# Stepwise variants of an antibody Fv against a bacterial clan AA aspartic protease

The starting design is a 226-residue antibody Fv modelled against a clan AA aspartic protease from bacteria, where it lies across several strands and the loops and helix beside them. Every pose and every verdict on binding given here comes from structure prediction, and none has been measured.

Target sequence: MAGMGLVYAEIELVRGADVVLAQEGFIEPEQIRRCTVQALVDSGATMLAIPEIVRSQLELRKTREIEADLADGSSVSLDVVGPIEVRFQNRRTFVEAIVTPNSTTVLLGAIPMEGMDVLIDPKRQRLIVNPESPEIAKMMLM

Starting design: VH: QVQLVQSGAEVKKPGASVKVSCKAFGYTFTDHLMHWVRQAPGQGLEWVGWILPLSGGTNYAQKFQGRVTMTRDTSISTAYMELSRLRSDDTAVYYCARGDFKDGAFDIWGQGTMVTVSS VL: DIQMTQSPSSVSASVGDRVTIACRASESISELLNWYQQRPGKAPQLLIYAADNLASGVPSRFSGSGSGTDFTLTINSLQPEDFATYYCQQNFILPYTFGGGTKLEIK

In silico complex, binder last:
């Protein structure tokens, strides 16, 4: 059930547009919208997924739609929102997220994990920064 | 054996500061968030904030922002919470609690430190 | 902030009784709901994490259920050591918040 074999990580989600507006002097840093959540770490998923409560709190705007195929053979249109800056410990990356209706889970997928160069420690079953490069994210260019 | 041991009771006057310590035993101190929770006499539990011992990064509940400072010394596996400009309604037992790194639940608690603020 | 409402605020029961305690979140918190037991004069102890998972060493007479906004803690066949105060807590989104507690008293 939930908890057994599942890995959660506390991450901060920051409204990317607000970061830019603050840098440009249009808003104060205190006005940058953000929230900190426990996210389910799932390297088998591709994107960051957020429930409506997180989208609403960050006032994220739709950037496009995607089609998602469901197990029963039907499909659903999902909003893609962003940009969002995802932060974990000393790492951060800008991504988009899909909004998952009828879900209450924040899902941390492969794209933000690779962008931050973080991984699941198989021994302790927790999210860690890449221990081979703890100060700076490392990427393979292929 | 995993445990958290806190410093002893404190009596303070309004306007003073208090610093409570929490020493961790039996686990890797830097692997887990350390939370602080308080409980006023006869009242419920209130989350104060957390510190990540690995980086020293913190997050405080809004009502304590500006009055609370959480720090740690990784060489002695000890977390600290300092609360300034004390007032009588800060009288409470202050607990440290370890967050489990898989699900974040508070799986180990210190014994509590009574802080009494009286004029 | 997410408000956590517990009910009842207190209950009197006898050894051997079954007791159910409710906790409701003001907004959906997924399954990220924990239960703590606090005996008089002691620190809280974790009972249930992620809605329905027993913490290590907790007797099987305790169980949790729920998802989203509505959660319950059930204690089957109360024992003398179960007379305590019980708190729910969400750890989905900061700030983490606790319910007001349910005091379970011996009758």
């Amino acid at each position: 059930m939930a908890g057994m074999g599942l890995v959660y990580a506390e991450i901060e989600l920051v409204r990317g547009a607000d970061v830019v507006l603050a840098q440009e002097g249009f808003i104060e840093p205190e006005q940058i919208r953000r929230c900190t959540v426990q996210a389910l770490v799932d390297s088998g998923a591709t994107m960051l997924a957020i429930p409506e409560i997180v989208r609403s709190q960050l006032e994220l705007r739709k950037t496009r739609e995607i089609e998602a195929d469901l197990a029963d053979g039907s499909s659903v249109s999902l909003d893609v929102v962003g940009p969002i800056e995802v932060r974990f410990q000393n790492r951060r990356t800008f991504v988009e997220a899909i909004v998952t209706p009828n879900s209450t889970t924040v899902l941390l997928g492969a794209i933000p994990m690779e962008g931050m160069d973080v991984l699941i420690d198989p021994k302790r079953q927790r999210l860690i920064v890449n221990p081979e490069s703890p100060e700076i994210a490392k990427m393979m260019l292929m | 054996q995993v445990q958290l041991v806190q410093s002893g009771a404190e009596v303070k006057k309004p306007g003073a500061s208090v610093k409570v310590s929490c020493k961790a035993f039996g686990y890797t101190f830097t692997d887990h968030l350390m939370h602080w929770v308080r409980q006023a006499p006869g009242q419920g539990l209130e989350w104060v904030g957390w510190i990540l011992p690995l980086s020293g990064g913190t997050n405080y509940a809004q009502k304590f922002q500006g009055r609370v400072t959480m720090t740690r010394d990784t060489s002695i596996s000890t977390a600290y919470m300092e609360l300034s400009r004390l007032r009588s309604d800060d009288t409470a037992v202050y607990y440290c609690a370890r967050g489990d790194f898989k699900d974040g639940a508070f799986d180990i608690w210190g014994q509590g430190t009574m802080v009494t603020v009286s004029s | 902030d997410i408000q956590m409402t517990q009910s009842p605020s207190s209950v009197s029961a006898s050894v051997g009784d079954r007791v159910t305690i409710a906790c409701r979140a003001s907004e959906s918190i997924s399954e990220l709901l924990n239960w703590y037991q606090q005996r008089p004069g002691k620190a809280p102890q974790l009972l249930i994490y992620a809605a329905d998972n027993l913490a290590s060493g907790v007797p099987s007479r305790f169980s949790g259920s729920g998802s989203g906004t509505d959660f319950t803690l059930t204690i089957n066949s109360l024992q003398p050591e179960d007379f305590a105060t019980y708190y729910c807590q969400q750890n989905f989104i900061l700030p983490y918040t606790f319910g007001g507690g349910t005091k379970l008293e011996i009758k």

Binder residues carry the prefix H: (heavy chain) or L: (light chain), and target residues have no prefix. Numbering is sequential along each chain rather than by an antibody scheme.

CDR-L3 runs along a target strand, with main-chain hydrogen bonds joining L:Phe92 to Gln38 and L:Leu94 to Thr36. L:Phe92 also rests against Ile53 and Val106, L:Ile93 covers Cys35 and Val37, and CDR-L1 reaches Tyr8, Ile53, Thr104 and Thr105. Both L:Tyr96 and H:Trp50 hydrogen-bond to Glu10. H:Asp31 forms salt bridges with Arg124 and Arg126, H:Phe101 lies against the same arginines, and the backbone of H:Lys102 pairs with that of Tyr8.

## 1. H: serine 55 to threonine

Changing H: serine 55 to threonine gives a predicted gain over the starting design and is carried forward. Neither side chain at this CDR-H2 position keeps a steady hold on the target, so the contacts do not explain the result. The branched threonine may favor a useful loop conformation.

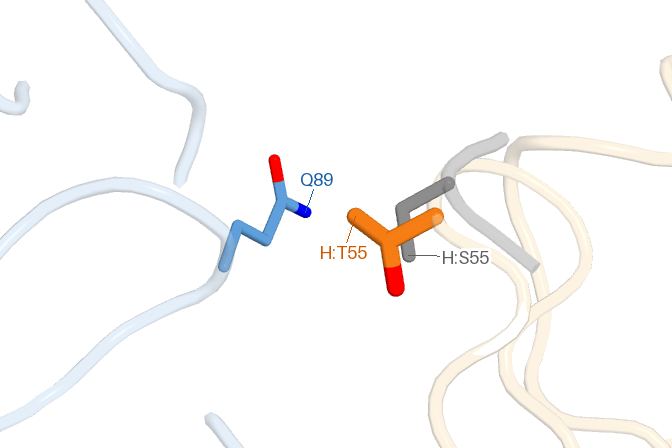
H: serine 55 to threonine near Gln89, with the old side chain in gray, the new one in orange and the target residue in blue. Here and below, any dashes link polar atoms that lie close in one sampled model; only those that persist from model to model count as bonds in the text.

## 2. H: aspartate 103 to threonine

Mutating H: aspartate 103 to threonine is predicted to be neutral, and the best design so far keeps its aspartate. This CDR-H3 residue grazes Tyr8 and Gln38, whereas threonine grazes only Gln38. Elsewhere, the framework residue L:Ile2 comes to rest against Ile53, with no evident net benefit.

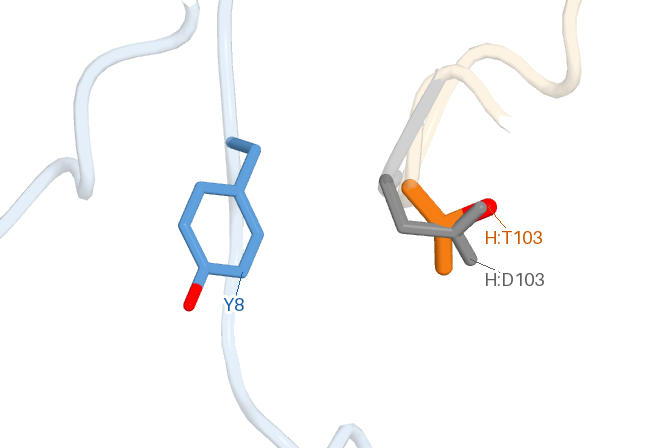
H: aspartate 103 to threonine, shown with Tyr8.

## 3. L: leucine 94 to threonine

The mutation of L: leucine 94 to threonine is predicted to boost binding and is retained. Both residues lie against Thr36 and pair with it through the main chain, but threonine adds a side-chain hydrogen bond to the Thr36 backbone. That bond, together with threonine's preference for extended conformations, probably secures CDR-L3 along the target strand.

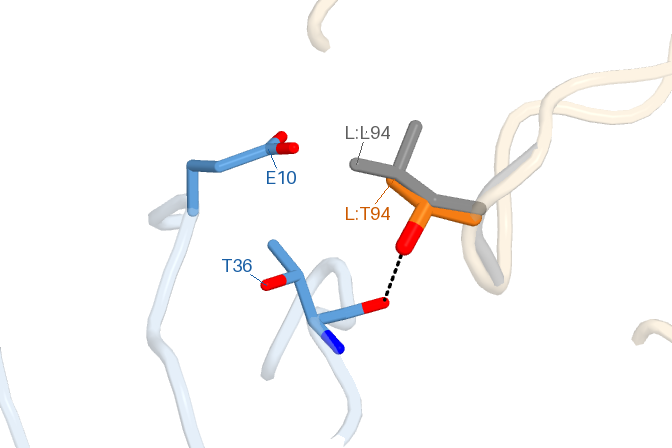
L: leucine 94 to threonine, with Glu10 and Thr36.

## 4. H: lysine 102 to tyrosine

A large predicted loss follows the change of H: lysine 102 to tyrosine, so lysine stays. In the best design so far, this CDR-H3 residue leans on Gln125. The variant cannot be placed reliably on the target, leaving its contacts unknown. A rigid ring may fit poorly where a flexible chain can adapt.

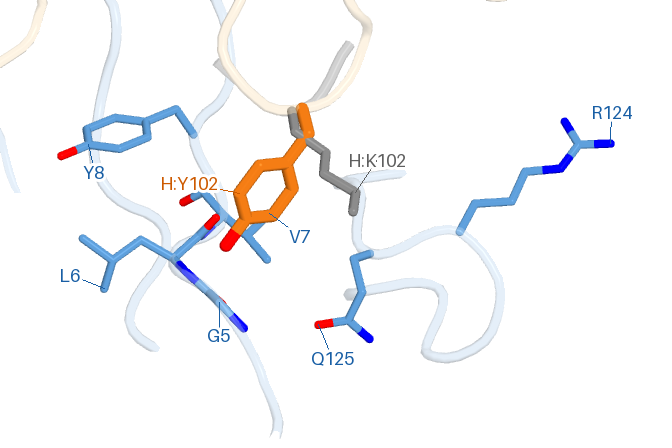
H: lysine 102 to tyrosine, overlaid on the earlier design's pose, with Gly5 to Tyr8, Arg124 and Gln125.

## 5. H: leucine 52 to aspartate

Converting H: leucine 52 to aspartate is predicted to diminish binding and is not kept. Leucine in CDR-H2 sits against the loop residue Gln89, which aspartate hardly reaches. The likely cost is lost nonpolar contact, perhaps compounded by a charge with no partner.

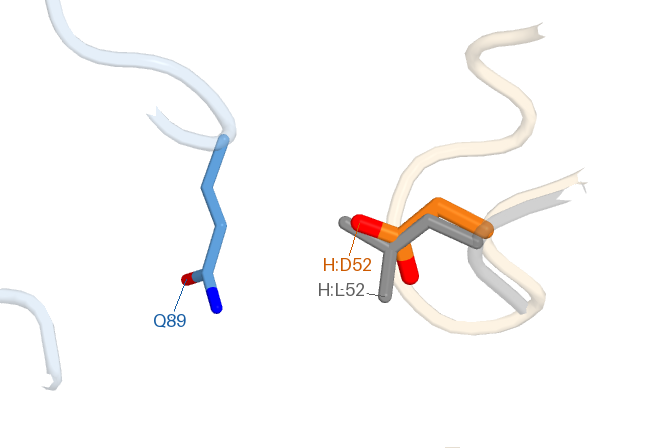
H: leucine 52 to aspartate beside Gln89.

## 6. L: asparagine 91 to leucine

This step changes L: asparagine 91 to leucine and is predicted to be deleterious, so asparagine remains. Both residues only brush Gln38, and the variant gains a hydrogen bond from L:Asn53 to the Ala2 backbone. These contacts do not account for the loss, which may arise within CDR-L3 itself.

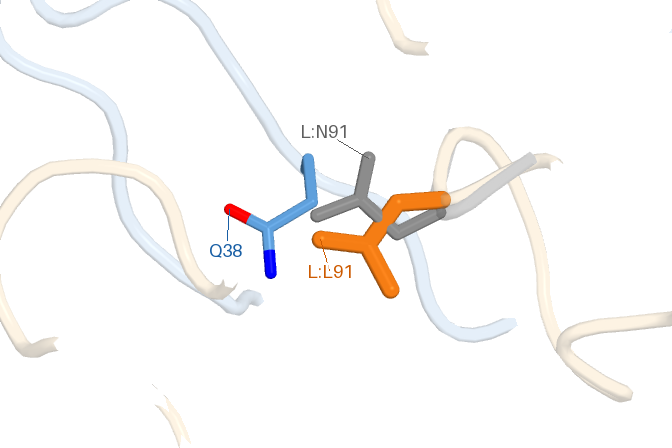
L: asparagine 91 to leucine, shown with Gln38.

## 7. H: aspartate 103 to threonine

Applied to the best design so far, H: aspartate 103 to threonine is predicted to be beneficial and is carried forward. Where aspartate merely skims Gln38, threonine hydrogen-bonds to it through its own backbone, and H:Thr55 settles against Asn90. The parent differs from that of step 2 only by L:Thr94, which suggests that the value of this mutation depends on how CDR-L3 is seated.

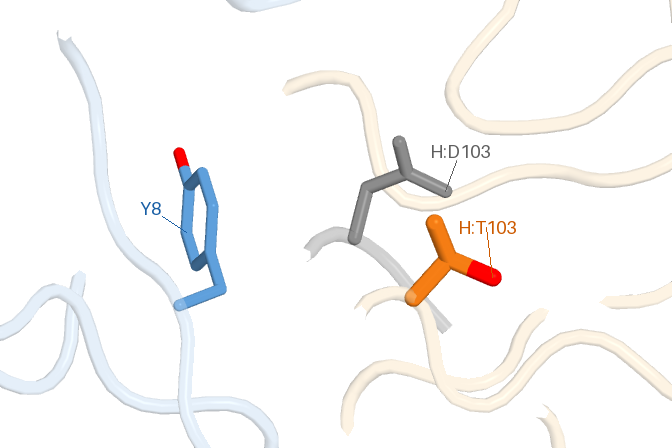
H: aspartate 103 to threonine, with Tyr8 drawn.

## 8. L: asparagine 91 to glutamine and L: isoleucine 93 to lysine

Together, L: asparagine 91 to glutamine and L: isoleucine 93 to lysine produce a large predicted loss, and neither is retained. Beforehand, L:Asn91 is in marginal contact with Gln38, while L:Ile93 nestles among Cys35 and Val37 on the strand and Val54 and Gln57 on the helix. The variant has no dependable pose. A charge in this mostly nonpolar site is a plausible cause, although the mutations cannot be judged separately.

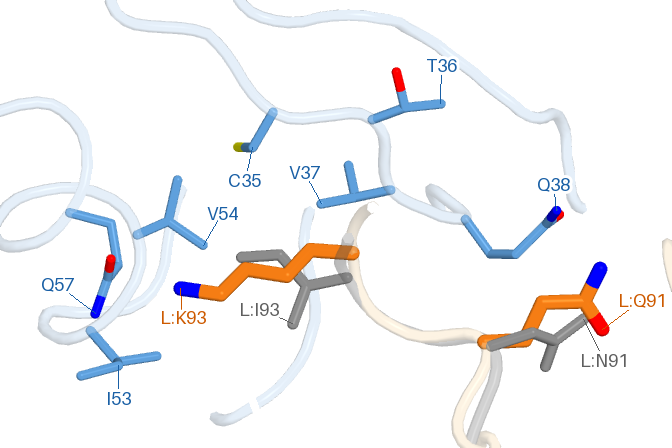
L: asparagine 91 to glutamine and L: isoleucine 93 to lysine, with Cys35 to Gln38, Ile53, Val54 and Gln57.

## 9. H: phenylalanine 101 to lysine and L: glutamate 27 to tryptophan

Combining H: phenylalanine 101 to lysine with L: glutamate 27 to tryptophan is predicted to boost binding, and both are kept. In CDR-L1, tryptophan takes over the contact with Ile53, a nonpolar helix residue that should suit an indole better than a carboxylate. In CDR-H3, lysine lies against Arg126 as phenylalanine does, although it brings like charges close, and H:Lys102 gains contact with the same arginine. Neither mutation is tested alone, so the gain belongs to the pair.

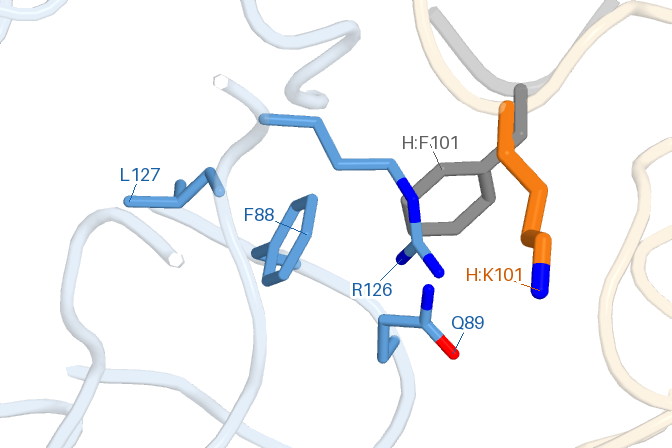
H: phenylalanine 101 to lysine, with Phe88, Gln89, Arg126 and Leu127.

## 10. L: glutamate 31 to aspartate and L: phenylalanine 92 to aspartate

Changing L: glutamate 31 to aspartate and L: phenylalanine 92 to aspartate is predicted to be strongly deleterious, and the pair is dropped. L:Glu31 only skirts Leu6 and Tyr8, whereas L:Phe92 pairs with the Gln38 backbone and presses against Ile53 and Val106. No trustworthy pose emerges for the variant. Trading the ring for a charge beside nonpolar residues seems the likelier cause, but this step does not isolate it.

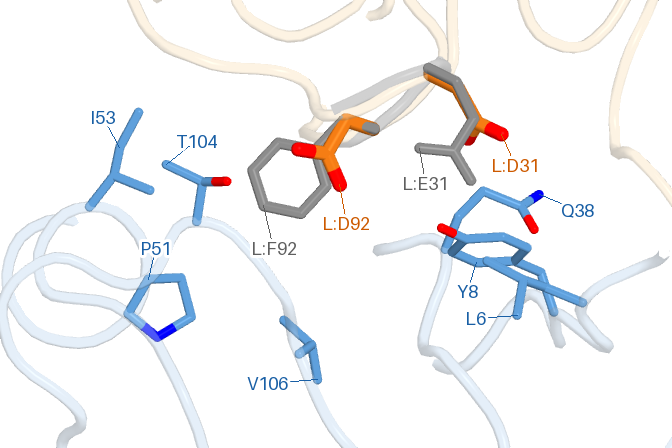
L: glutamate 31 to aspartate and L: phenylalanine 92 to aspartate, overlaid on the earlier design's pose, with target residues including Leu6, Tyr8, Gln38, Ile53 and Val106.

## 11. H: leucine 33 to alanine

Shortening H: leucine 33 to alanine brings a predicted loss, so leucine is kept. This CDR-H1 side chain rests on Glu10, which alanine scarcely meets. The contact of H:Trp50 with Glu12 and the hydrogen bond from L:Ser30 to Thr104 also disappear, suggesting that leucine's bulk helps seat the wider interface.

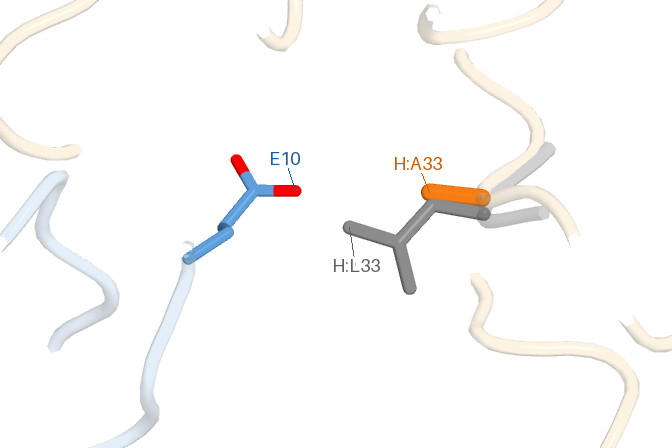
H: leucine 33 to alanine beside Glu10.

## 12. L: asparagine 91 to histidine

Mutating L: asparagine 91 to histidine is predicted to diminish binding sharply and is not adopted. Asparagine makes only a glancing contact with Gln38, while histidine lies against it and hydrogen-bonds to both Gln38 and Glu10. The added contacts therefore do not explain the outcome. Accommodating the ring may cost more than its bonds return.

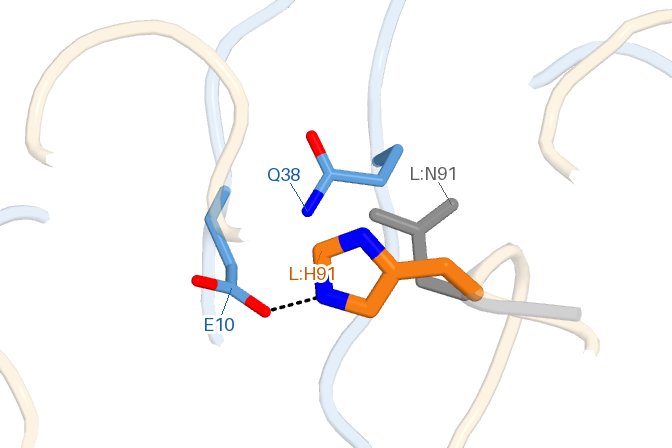
L: asparagine 91 to histidine, with Glu10 and Gln38.

## 13. H: threonine 55 to glutamine and L: threonine 94 to leucine

Pairing H: threonine 55 to glutamine with L: threonine 94 to leucine gives a large predicted loss, and both threonines stay. In the best design so far, H:Thr55 touches Asn90, and L:Thr94 bonds to Thr36 through main chain and side chain, with a further backbone bond to Gln57. The variant's placement is too uncertain to assign contacts. Step 3 suggests that removing the L:Thr94 hydroxyl contributes, but the glutamine's share is unknown.

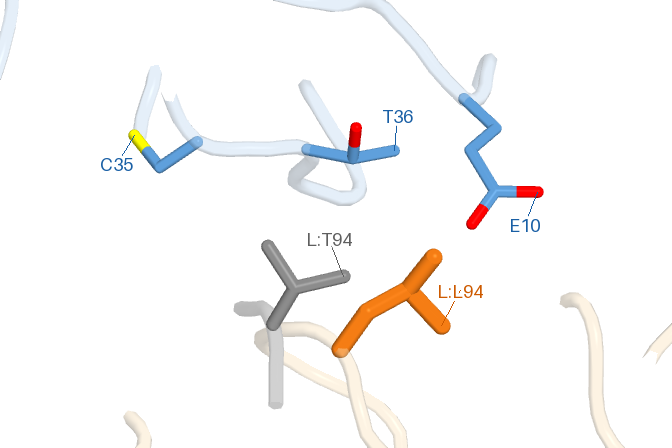
L: threonine 94 to leucine, with Glu10, Cys35 and Thr36.

## 14. L: asparagine 91 to leucine

On the best design so far, L: asparagine 91 to leucine is predicted to be strongly deleterious and is set aside. As in step 6, either residue only grazes Gln38. H:Asn59 gains a hydrogen bond to Thr36 and H:Lys102 loses its contact with Arg126, an exchange that does not clearly explain so large an effect. Since every variant with leucine, glutamine or histidine here fares worse, the compact amide of asparagine may be what best supports the loop's shape.

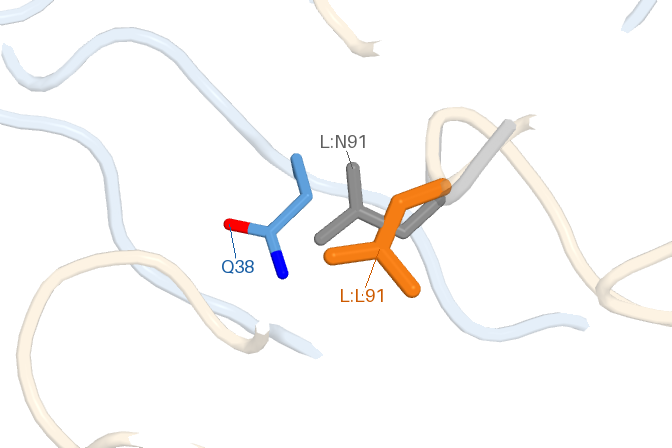
L: asparagine 91 to leucine, with Gln38 drawn.

## The resulting design

The best design overall is that of step 9. It has a confidently modelled interface and a large predicted gain over the start, from which it differs by H:Thr55, H:Lys101, H:Thr103, L:Trp27 and L:Thr94.

Final sequence: VH: QVQLVQSGAEVKKPGASVKVSCKAFGYTFTDHLMHWVRQAPGQGLEWVGWILPLTGGTNYAQKFQGRVTMTRDTSISTAYMELSRLRSDDTAVYYCARGDKKTGAFDIWGQGTMVTVSS VL: DIQMTQSPSSVSASVGDRVTIACRASWSISELLNWYQQRPGKAPQLLIYAADNLASGVPSRFSGSGSGTDFTLTINSLQPEDFATYYCQQNFITPYTFGGGTKLEIK

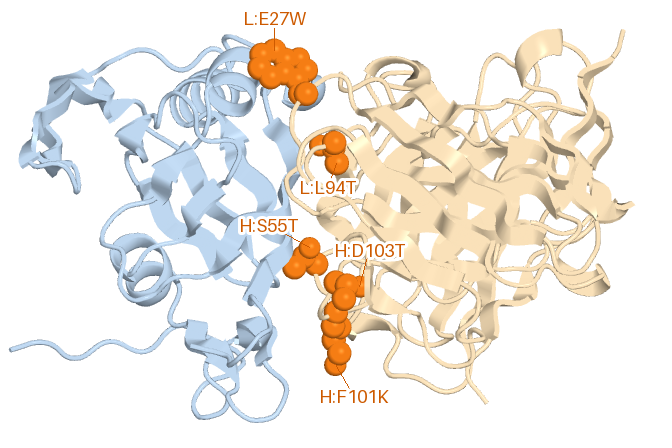
The whole final complex, with the target in pale blue, the binder in pale orange and the side chains that differ from the start as orange spheres.

## What the predictions favor against this target

The predictions favor a CDR-L3 that pairs with the target strand from Thr36 to Gln38 and covers the nonpolar surface beside it. Threonine is preferred to leucine at L:94, where its hydroxyl reaches the target backbone. An aromatic residue at L:92 and a branched nonpolar one at L:93 appear suited to Val37, Ile53, Val54 and Val106, although both are tested only in double mutants. L:91 does best as asparagine, despite its slight contact.

In the heavy chain, the models favor leucines at H:33 and H:52, against Glu10 and Gln89, and lysine over tyrosine at H:102. Threonine is favored at H:55, and also at H:103 once L:Thr94 is present. L:Trp27 against Ile53 and H:Lys101 against Arg126 are supported only as a pair.

The predictions argue against placing charges at the nonpolar contacts of H:52 and probably L:92 and L:93, against trimming H:33 to alanine, and against larger residues at L:91, even one that adds hydrogen bonds to the target.